Q: The target is the PH domain of human pleckstrin homology domain-containing family O member 2: MVDKAGWIKKSSGGLLGFWKDRYLLLCQAQLLVYENEDDQKCVETVELGSYEKCQDLRALLKRKHRFILLRSPGNKVSDIKFQAPTGEEKESWIKALNEGIN

The starting binder is an antibody Fv: VH: EVQLVQSGAEVKKPGESLKISCKGSGYTSARFRIGWVRQMPGKGLEWMGIILIRFLYIRYSPSFQGQVTISADKSITTAYLQWSSLKASDTAMYYCARIKGIRSGEADHWGQGTLVTVSS VL: DIVMTQTPLSSPVTLGQPASISCRSSQSLLNDFGDTYLYWLQQRPGQPPRLLIYEVSKRASGVPDRFSGSGAGTDFTLKISRVEAEDVGVYYCMQKRNDLYTFGGGTKVEIK

Predicted complex (target, then binder):
């Protein structure tokens, strides 16, 4: 069962931190990442059990709706940054991801 | 060619259950996205909700959450709209629409409509 | 919730003359990605809705050039450059945000 879905900008990681358009599907404790909603191939699966919380990321003066998924200490995964299309969608994603973490 | 064919008109009494259908063709079943729209007699259009058939992901408009059930049978590319207990106020024309892409969101093909009449 | 308000409620028009329909949203439809999901639908008498315009100004397949959409932010317009008899019906604006759609109240176009 999909708990939440939507288009988001996700950081690609690495030194440059490029933003990529991704279609996200949240299924309980897994976040499935697609290049678009029509793709049959998931390009990444994020296990929420490796993360401790999701929170707002408003350190900059930009009016971007950014949030971050913080890795649990000791895990080898990276923190993941996101940018939502609206503030309402940002808050909705933060809530849903924290519920998926438990 | 995308086509949406809805089930036939229904005449029901209050308290009865009902499930109406919208069968799509002309696009792969994995990519069908179906919205449901209500039009009460003499009134405008109201969005009820959407289902992404591939993922069985459903999003209801707030006023319809808990009032109807949207579902699908992926194997036959068919979406359903269901009431457990009809009310006279459910009398309306119900349309299904194909959402071409969830990001672009255009409802580019529409079913012929299903008239539901609920009366004593 | 975004409220969509259409004016006028009714637009009687002489054949061959232009018609203009206004749609106003309660908040900006421009999102932080630069997208605006605003649509126009036509519903002829006794028929299902038909898509005319998507993404503010893009004409759907098979829609004549006499239909055009414009606008930004909270204010949007559908224009019919020369009204024909087949254009009689009700026109709805519609917006999408977070997979939720809302309609305007409709504008009836009729020949006077």
């Amino acid at each position: 069962m999909v708990d939440k879905a939507g288009w988001i900008k996700k950081s690609s990681g690495g030194l440059l931190g490029f933003w990529k358009d991704r279609y996200l599907l949240l299924c309980q404790a897994q976040l499935l990442v697609y290049e678009n909603e029509d793709d049959q191939k998931c390009v990444e699966t994020v296990e929420l059990g490796s993360y401790e919380k999701c929170q707002d990321l408003r350190a900059l003066l930009k009016r971007k709706h950014r949030f971050i998924l913080l890795r649990s200490p000791g895990n080898k995964v990276s923190d993941i940054k996101f940018q939502a299309p609206t503030g309402e969608e940002k808050e909705s994603w933060i809530k849903a991801l924290n519920e998926g973490i438990n | 060619e995308v086509q949406l064919v809805q089930s036939g008109a229904e005449v029901k009494k209050p308290g009865e259950s009902l499930k109406i259908s919208c069968k799509g063709s002309g696009y792969t079943s994995a990519r069908f996205r179906i919205g449901w729209v209500r039009q009460m007699p003499g009134k405008g259009l109201e969005w009820m909700g959407i289902i992404l058939i591939r993922f069985l992901y459903i999003r209801y408009s707030p006023s319809f959450q808990g009032q109807v059930t949207i579902s699908a049978d992926k194997s036959i590319t068919t979406a359903y709209l269901q009431w457990s207990s009809l009310k006279a106020s459910d009398t309306a024309m119900y349309y299904c629409a194909r959402i071409k892409g969830i990001r672009s969101g255009e409802a580019d093909h529409w079913g012929q409509g299903t008239l539901v009449t609920v009366s004593s | 919730d975004i409220v969509m308000t259409q004016t006028p409620l009714s637009s009687p028009v002489t054949l061959g003359q232009p018609a203009s329909i206004s749609c106003r949203s309660s908040q900006s439809l421009l999102n932080d990605f630069g997208d605006t999901y605003l649509y126009w639908l036509q519903q002829r008498p006794g028929q299902p809705p038909r898509l005319l315009i998507y993404e503010v100004s893009k004409r759907a397949s098979g829609v004549p050039d006499r239909f055009s959409g414009s606008g930004a932010g909270t204010d949007f317009t559908l224009k019919i450059s020369r009204v024909e008899a087949e254009d009689v019906g009700v026109y709805y604006c519609m917006q999408k945000r977070n997979d939720l759609y809302t309609f305007g109240g409709g504008t009836k176009v009729e020949i006077k």

Where is the site?

A: It spans several strands, neighbouring loops and a few helical residues, mixing aromatic and charged side chains. All structures and binding outcomes here are computed, not measured, and may be mistaken. H: and L: mark the binder's heavy and light chains, each numbered sequentially; target residues have no prefix.

Q: The first round puts lysine in place of H:Arg103, which in CDR-H3 touches Trp7, pairs with Asp21 and hydrogen-bonds to Glu37 through its backbone. Is this a better binder?

A: No, it is predicted to be on par with the start, which remains the current lead. Lysine keeps the Trp7 contact and Asp21 salt bridge, probably doing much the same job.

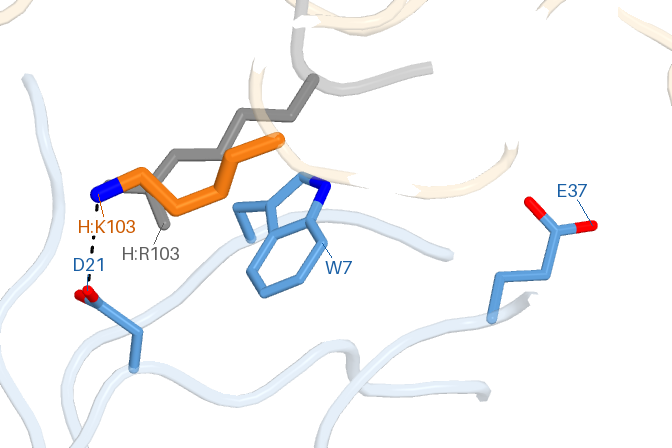
Lysine (orange) in place of H:Arg103 (gray), with target Trp7, Asp21 and Glu37 in blue. The close-ups each come from a single predicted structure, whose polar contacts are dashed; some don't hold up in repeat predictions, and the text doesn't count them.

Q: In CDR-H1, H:Arg31 forms a salt bridge and hydrogen bond with Asp38. Does leucine in its place bind more tightly?

A: Yes, more tightly by prediction, making this the current lead. Leucine rests against Tyr23, Tyr34 and Glu37, suggesting that covering aromatic surface is worth more than the charge pair.

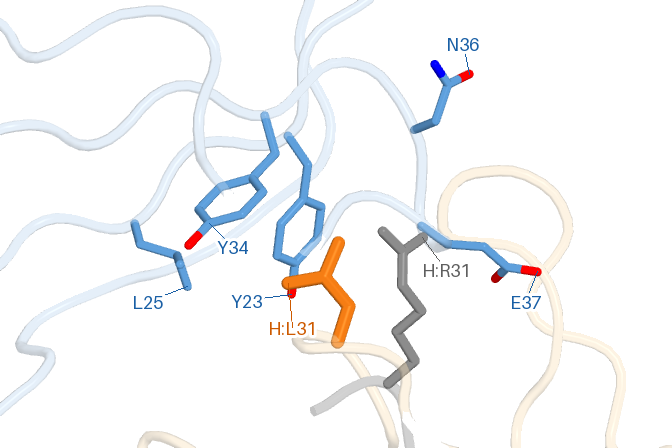
Leucine in place of H:Arg31, with the old binder overlaid on the new pose, near target Tyr23, Tyr34 and Glu37.

Q: Next come threonine in place of H:Ile102, which touches Trp7, Tyr23, Asn36 and Glu37, and phenylalanine in place of H:Arg103, beside Trp7 and Asp21. Is that an upgrade?

A: No, it is a predicted sideways move, and neither is kept. Threonine's backbone hydrogen-bonds to Trp7, while phenylalanine meets Trp7, Ile8 and Asp21. These and new contacts elsewhere may offset the lost packing and salt bridge.

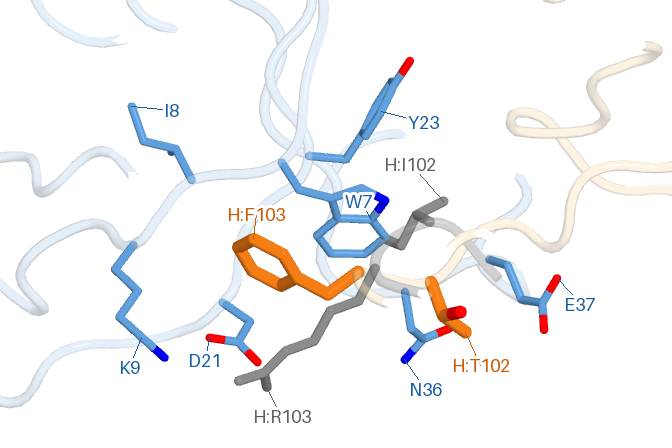
Threonine and phenylalanine in place of H:Ile102 and H:Arg103, near target Trp7, Ile8 and Asp21.

Q: Take glutamine in place of H:Arg33, which grazes Glu37, and serine in place of L:Asp32, which contacts His65 and Pro85 from CDR-L1. Is it true that recognition suffers?

A: No, modelled recognition improves, and both join the current lead. Glutamine only brushes Tyr23. Serine touches Lys64, keeps a backbone bond with Pro85 and adds hydrogen bonds to Gln83 and the Ala84 backbone. That network may help, but the two mutations' contributions cannot be separated.

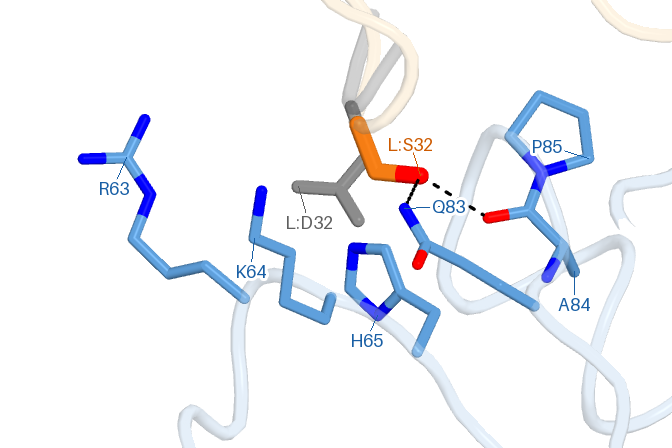
Serine in place of L:Asp32, near target Lys64, Gln83, Ala84 and Pro85.

Q: What about tyrosine in place of H:Ser29 and arginine in place of H:Gln33? The old residues just reach Gln40 and Tyr23, respectively. Upgrade or downgrade?

A: A large predicted downgrade. Tyrosine finds no lasting contact, and although arginine pairs with Glu37, H:Leu31 loses Tyr23 and H:Tyr57 loses a hydrogen bond to Ala5. The pair may unsettle its neighbours, though neither mutation can be blamed alone.

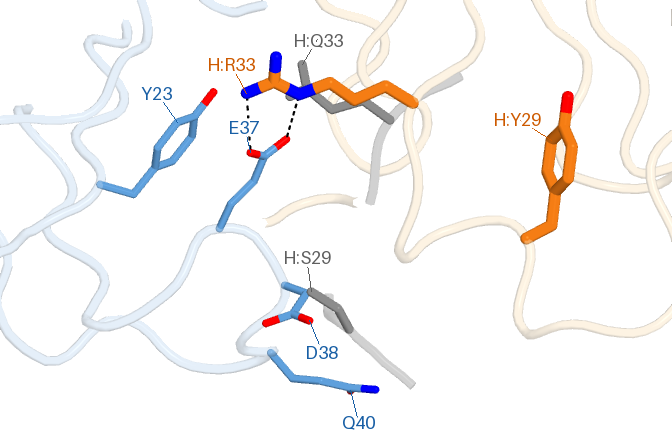
Tyrosine and arginine in place of H:Ser29 and H:Gln33, near target Tyr23, Glu37 and Gln40.

Q: In CDR-H2, H:Tyr57 lies against Val2, Lys4 and Ala5, hydrogen-bonding to the Ala5 backbone. Does arginine in its place make a better binder?

A: No, a far poorer one is predicted. Arginine reaches the same residues but lacks the hydrogen bond. Losing the ring and bringing positive charge near Lys4 probably add to the cost.

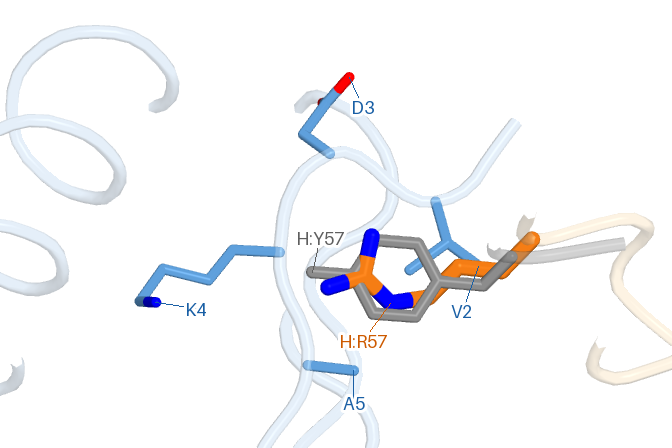
Arginine in place of H:Tyr57, near target Val2, Lys4 and Ala5.

Q: This round has leucine in place of L:Ser32, bonded to Gln83, Ala84 and Pro85, and tyrosine in place of L:Asn98, bonded to Thr86 and Glu88 from CDR-L3. Is binding tighter?

A: No, computed binding is much weaker. Tyrosine keeps both hydrogen bonds and adds packing, while leucine touches Arg63, His65 and Pro85 but gives up the Gln83 and Ala84 bonds. That loss is a plausible cause, though tyrosine may contribute.

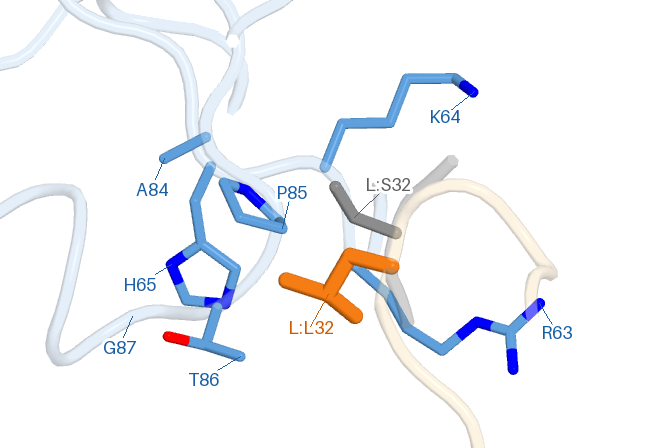
Leucine in place of L:Ser32, near target Arg63, His65 and Pro85.

Q: H:Arg103 still touches Trp7 and pairs with Asp21, close to positively charged Lys9. Is proline in its place an upgrade?

A: Yes, a predicted upgrade, and it enters the current lead. Proline sits against Trp7 and Asp21 without a salt bridge. Relief from Lys9 repulsion may help, but the earlier pair containing uncharged phenylalanine brings no gain, so loop stiffening may matter too.

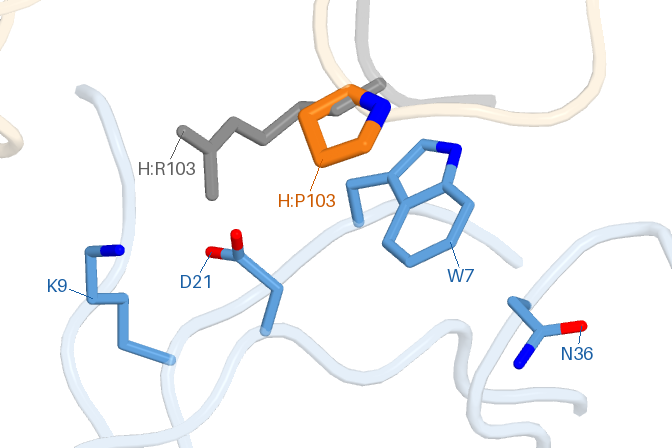
Proline in place of H:Arg103, near target Trp7, Lys9 and Asp21.

Q: L:Phe33 nestles among Ile8, Lys9, Gln83, Ala84 and Pro85. Glutamate in its place impairs recognition: true?

A: True, according to the prediction. Glutamate hydrogen-bonds to Gln83 but loses Ile8 and Ala84, and L:Ser32 loses its Gln83 bonds. A carboxylate seems a poor substitute for a ring on this partly nonpolar patch.

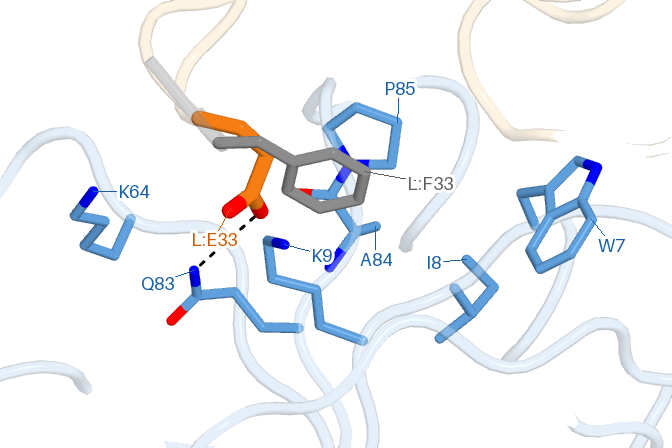
Glutamate in place of L:Phe33, near target Ile8, Lys9, Gln83 and Pro85.

Q: H:Arg54, in CDR-H2, hydrogen-bonds to the Gln40 backbone. Is glutamine in its place an upgrade or a downgrade?

A: Neither; predicted binding is similar, so arginine stays. Glutamine makes no persistent contact, suggesting that the bond is dispensable or offset by small gains in CDR-H1.

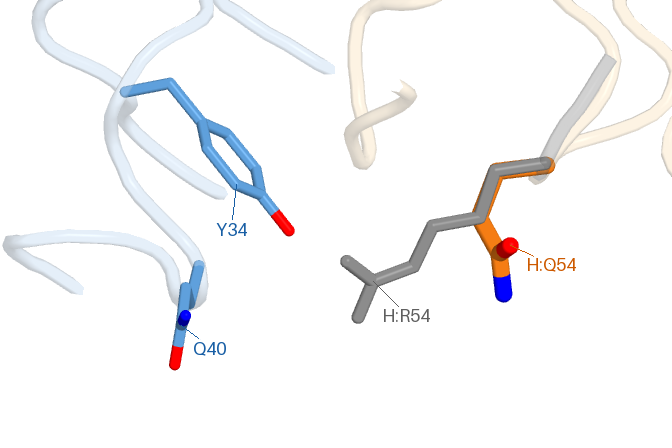
Glutamine in place of H:Arg54, near target Tyr34 and Gln40.

Q: In CDR-H3, the backbone of H:Gly101 hydrogen-bonds to Glu37. Does valine in its place give a better binder?

A: No, it is modelled as a poorer one. Valine still bonds to Glu37 and reaches Trp7 and Tyr23, but H:Arg54 loses its Gln40 bond and H:Phe55 leaves Tyr34. Its branched bulk may shift how CDR-H2 sits.

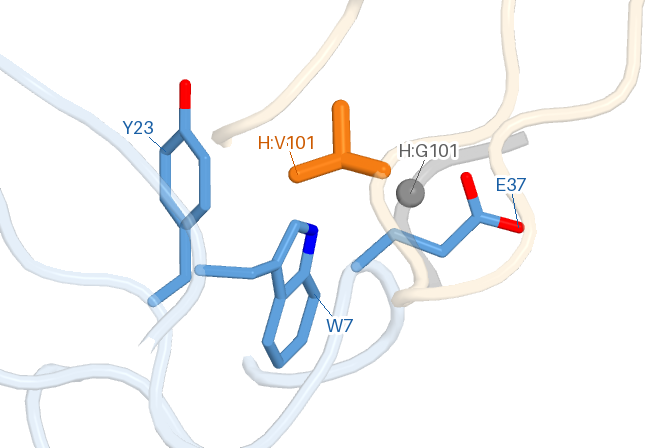
Valine in place of H:Gly101, near target Trp7, Tyr23 and Glu37.

Q: Does serine in place of H:Gly101, at that same Glu37 contact, bind more tightly?

A: No, about as tightly in the prediction, and glycine stays. Serine touches Glu37 while H:Leu31 and H:Ile102 lose contact with it. A small side chain apparently fits without adding anything overall.

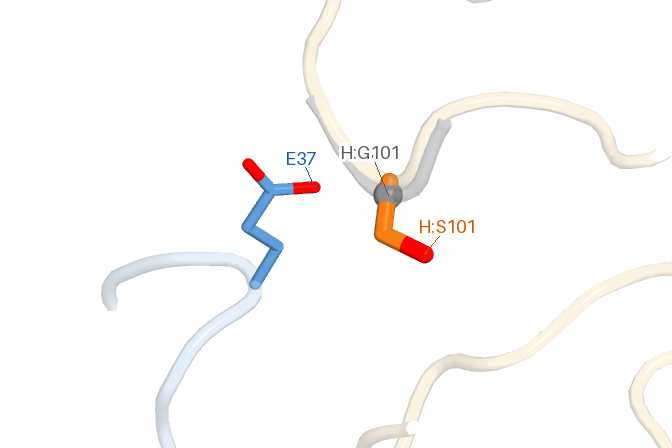
Serine in place of H:Gly101, near target Glu37.

Q: Consider tryptophan in place of L:Asn31, which touches Pro85, with aspartate in place of L:Ser32, bonded to Gln83, Ala84 and Pro85. Is that an upgrade?

A: No, it is a large computed downgrade. Tryptophan covers Pro85 and Thr86, and aspartate bonds to His65, but serine's network disappears and L:Phe33 loses Ile8. Bulk, charge or both may displace the loop.

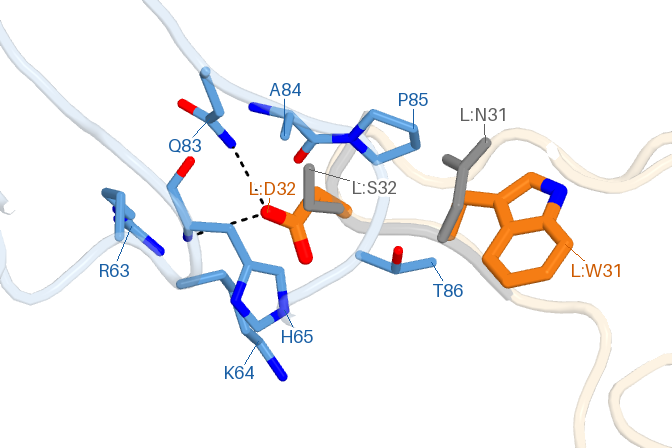
Tryptophan and aspartate in place of L:Asn31 and L:Ser32, near target His65, Pro85 and Thr86.

Q: H:Leu31 contacts Tyr23, Tyr34 and Glu37. Is it true that tryptophan in its place impairs recognition?

A: True, recognition is expected to suffer. Tryptophan keeps those partners and adds hydrogen bonds to the backbones of Asn36, Glu37 and Asp39, so its contacts do not explain the decline.

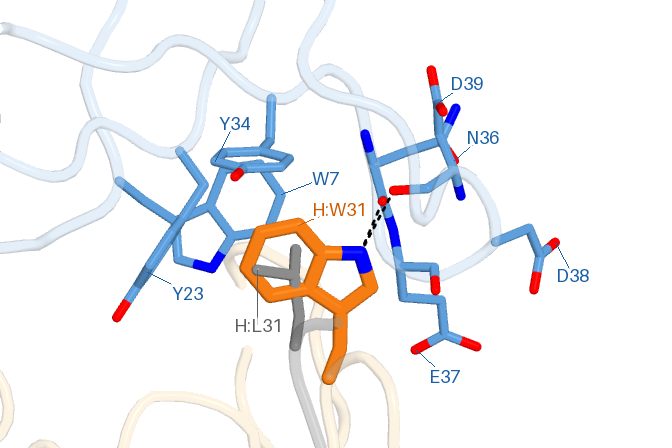
Tryptophan in place of H:Leu31, near target Tyr23, Tyr34, Asn36 and Glu37.

Q: H:Ser29 has no stable target contact in the current lead. Is arginine in its place an upgrade or a downgrade?

A: Neither; it is a predicted sideways move and is not kept. Arginine reaches Glu37, Asp38 and Gln40 without forming a salt bridge, perhaps gaining too little to repay restraining its flexible side chain.

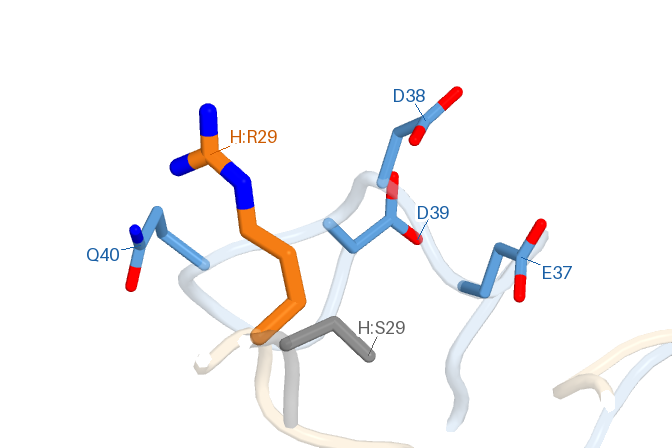
Arginine in place of H:Ser29, near target Glu37, Asp38 and Gln40.

Q: Does glutamine in place of L:Phe33, whose ring spans Ile8, Lys9 and Gln83 through Pro85, make a better binder?

A: No, the prediction is a poorer binder. Glutamine bonds to the Gln83 backbone but loses Ile8, and L:Ser32 again loses its Gln83 bonds. Since neutral glutamine and charged glutamate both fall short, the missing ring is the likely cause.

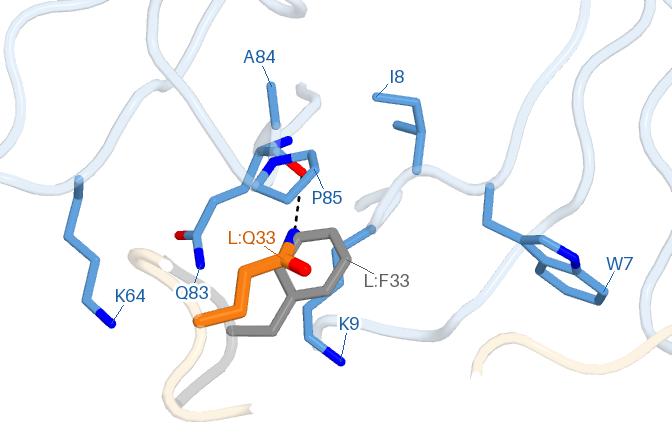
Glutamine in place of L:Phe33, near target Ile8, Lys9, Gln83 and Pro85.

Q: L:Asn31 leans on Pro85. Does threonine in its place tighten binding?

A: No, modelled binding is about as tight, and asparagine stays. Threonine also touches Pro85, so either small polar residue seems adequate.

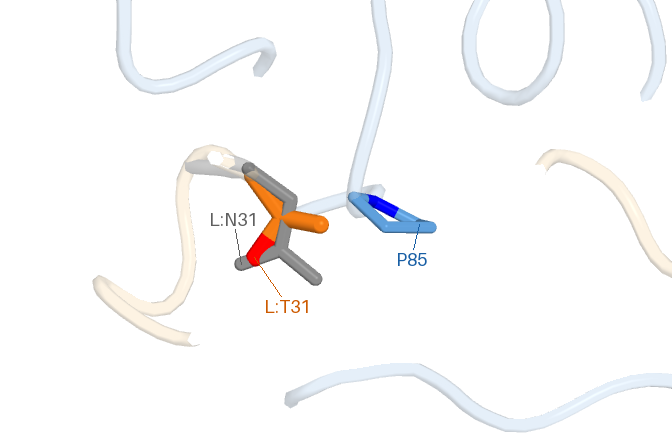
Threonine in place of L:Asn31, near target Pro85.

Q: H:Ile102 now rests against Glu37. Threonine in its place, on its own, impairs recognition: true?

A: Not true; predicted recognition holds steady, and the current lead is unchanged. Threonine trades that packing for a hydrogen bond from its backbone to Trp7, apparently an even exchange.

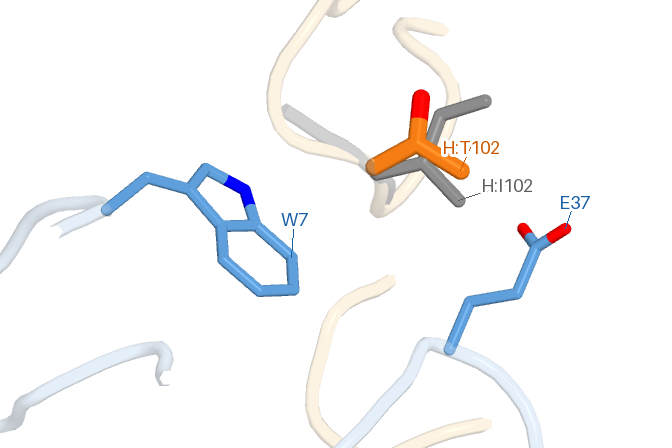
Threonine in place of H:Ile102, near target Trp7 and Glu37.

Q: Which design is best overall?

A: The one carrying H:Leu31, H:Gln33, H:Pro103 and L:Ser32. It is predicted to bind far better than the start, with a confidently modelled interface: VH: EVQLVQSGAEVKKPGESLKISCKGSGYTSALFQIGWVRQMPGKGLEWMGIILIRFLYIRYSPSFQGQVTISADKSITTAYLQWSSLKASDTAMYYCARIKGIPSGEADHWGQGTLVTVSS VL: DIVMTQTPLSSPVTLGQPASISCRSSQSLLNSFGDTYLYWLQQRPGQPPRLLIYEVSKRASGVPDRFSGSGAGTDFTLKISRVEAEDVGVYYCMQKRNDLYTFGGGTKVEIK

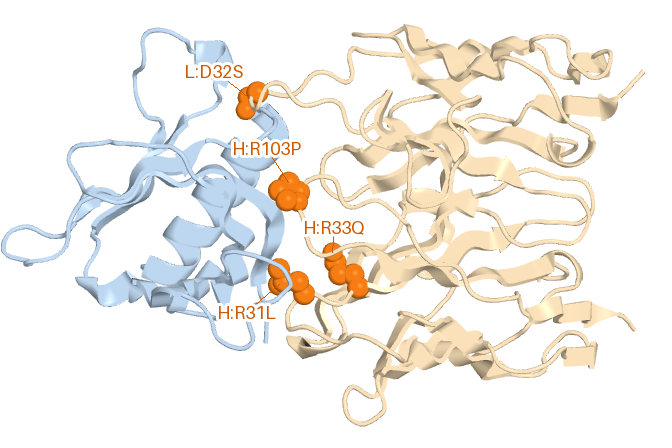
The whole final complex, with the target pale blue, the binder pale orange and side chains differing from the start as orange spheres.

Q: What does this target want from a binder?

A: The predictions favor a medium-sized hydrophobic side chain, H:Leu31, against Tyr23 and Tyr34, and compact H:Pro103 against Trp7 and Asp21. They also favor two aromatic anchors: H:Tyr57 beside Val2, Lys4 and Ala5, and L:Phe33 between Ile8 and the Pro85 loop. Small, polar L:Ser32, bonding to Gln83 through Pro85, and neutral H:Gln33 look preferable too, though that evidence comes only from paired mutations. H:Leu52 and H:Phe55 add packing around the target's tyrosines, but their importance is untested.

Predicted binding tolerates glutamine in place of H:Arg54 and threonine in place of H:Ile102 or L:Asn31. It falls with charged or polar replacements for the anchor rings, valine in place of H:Gly101, or tryptophan in place of H:Leu31. Overall, the predictions favor side chains that fit the available space over those that merely add contacts or salt bridges.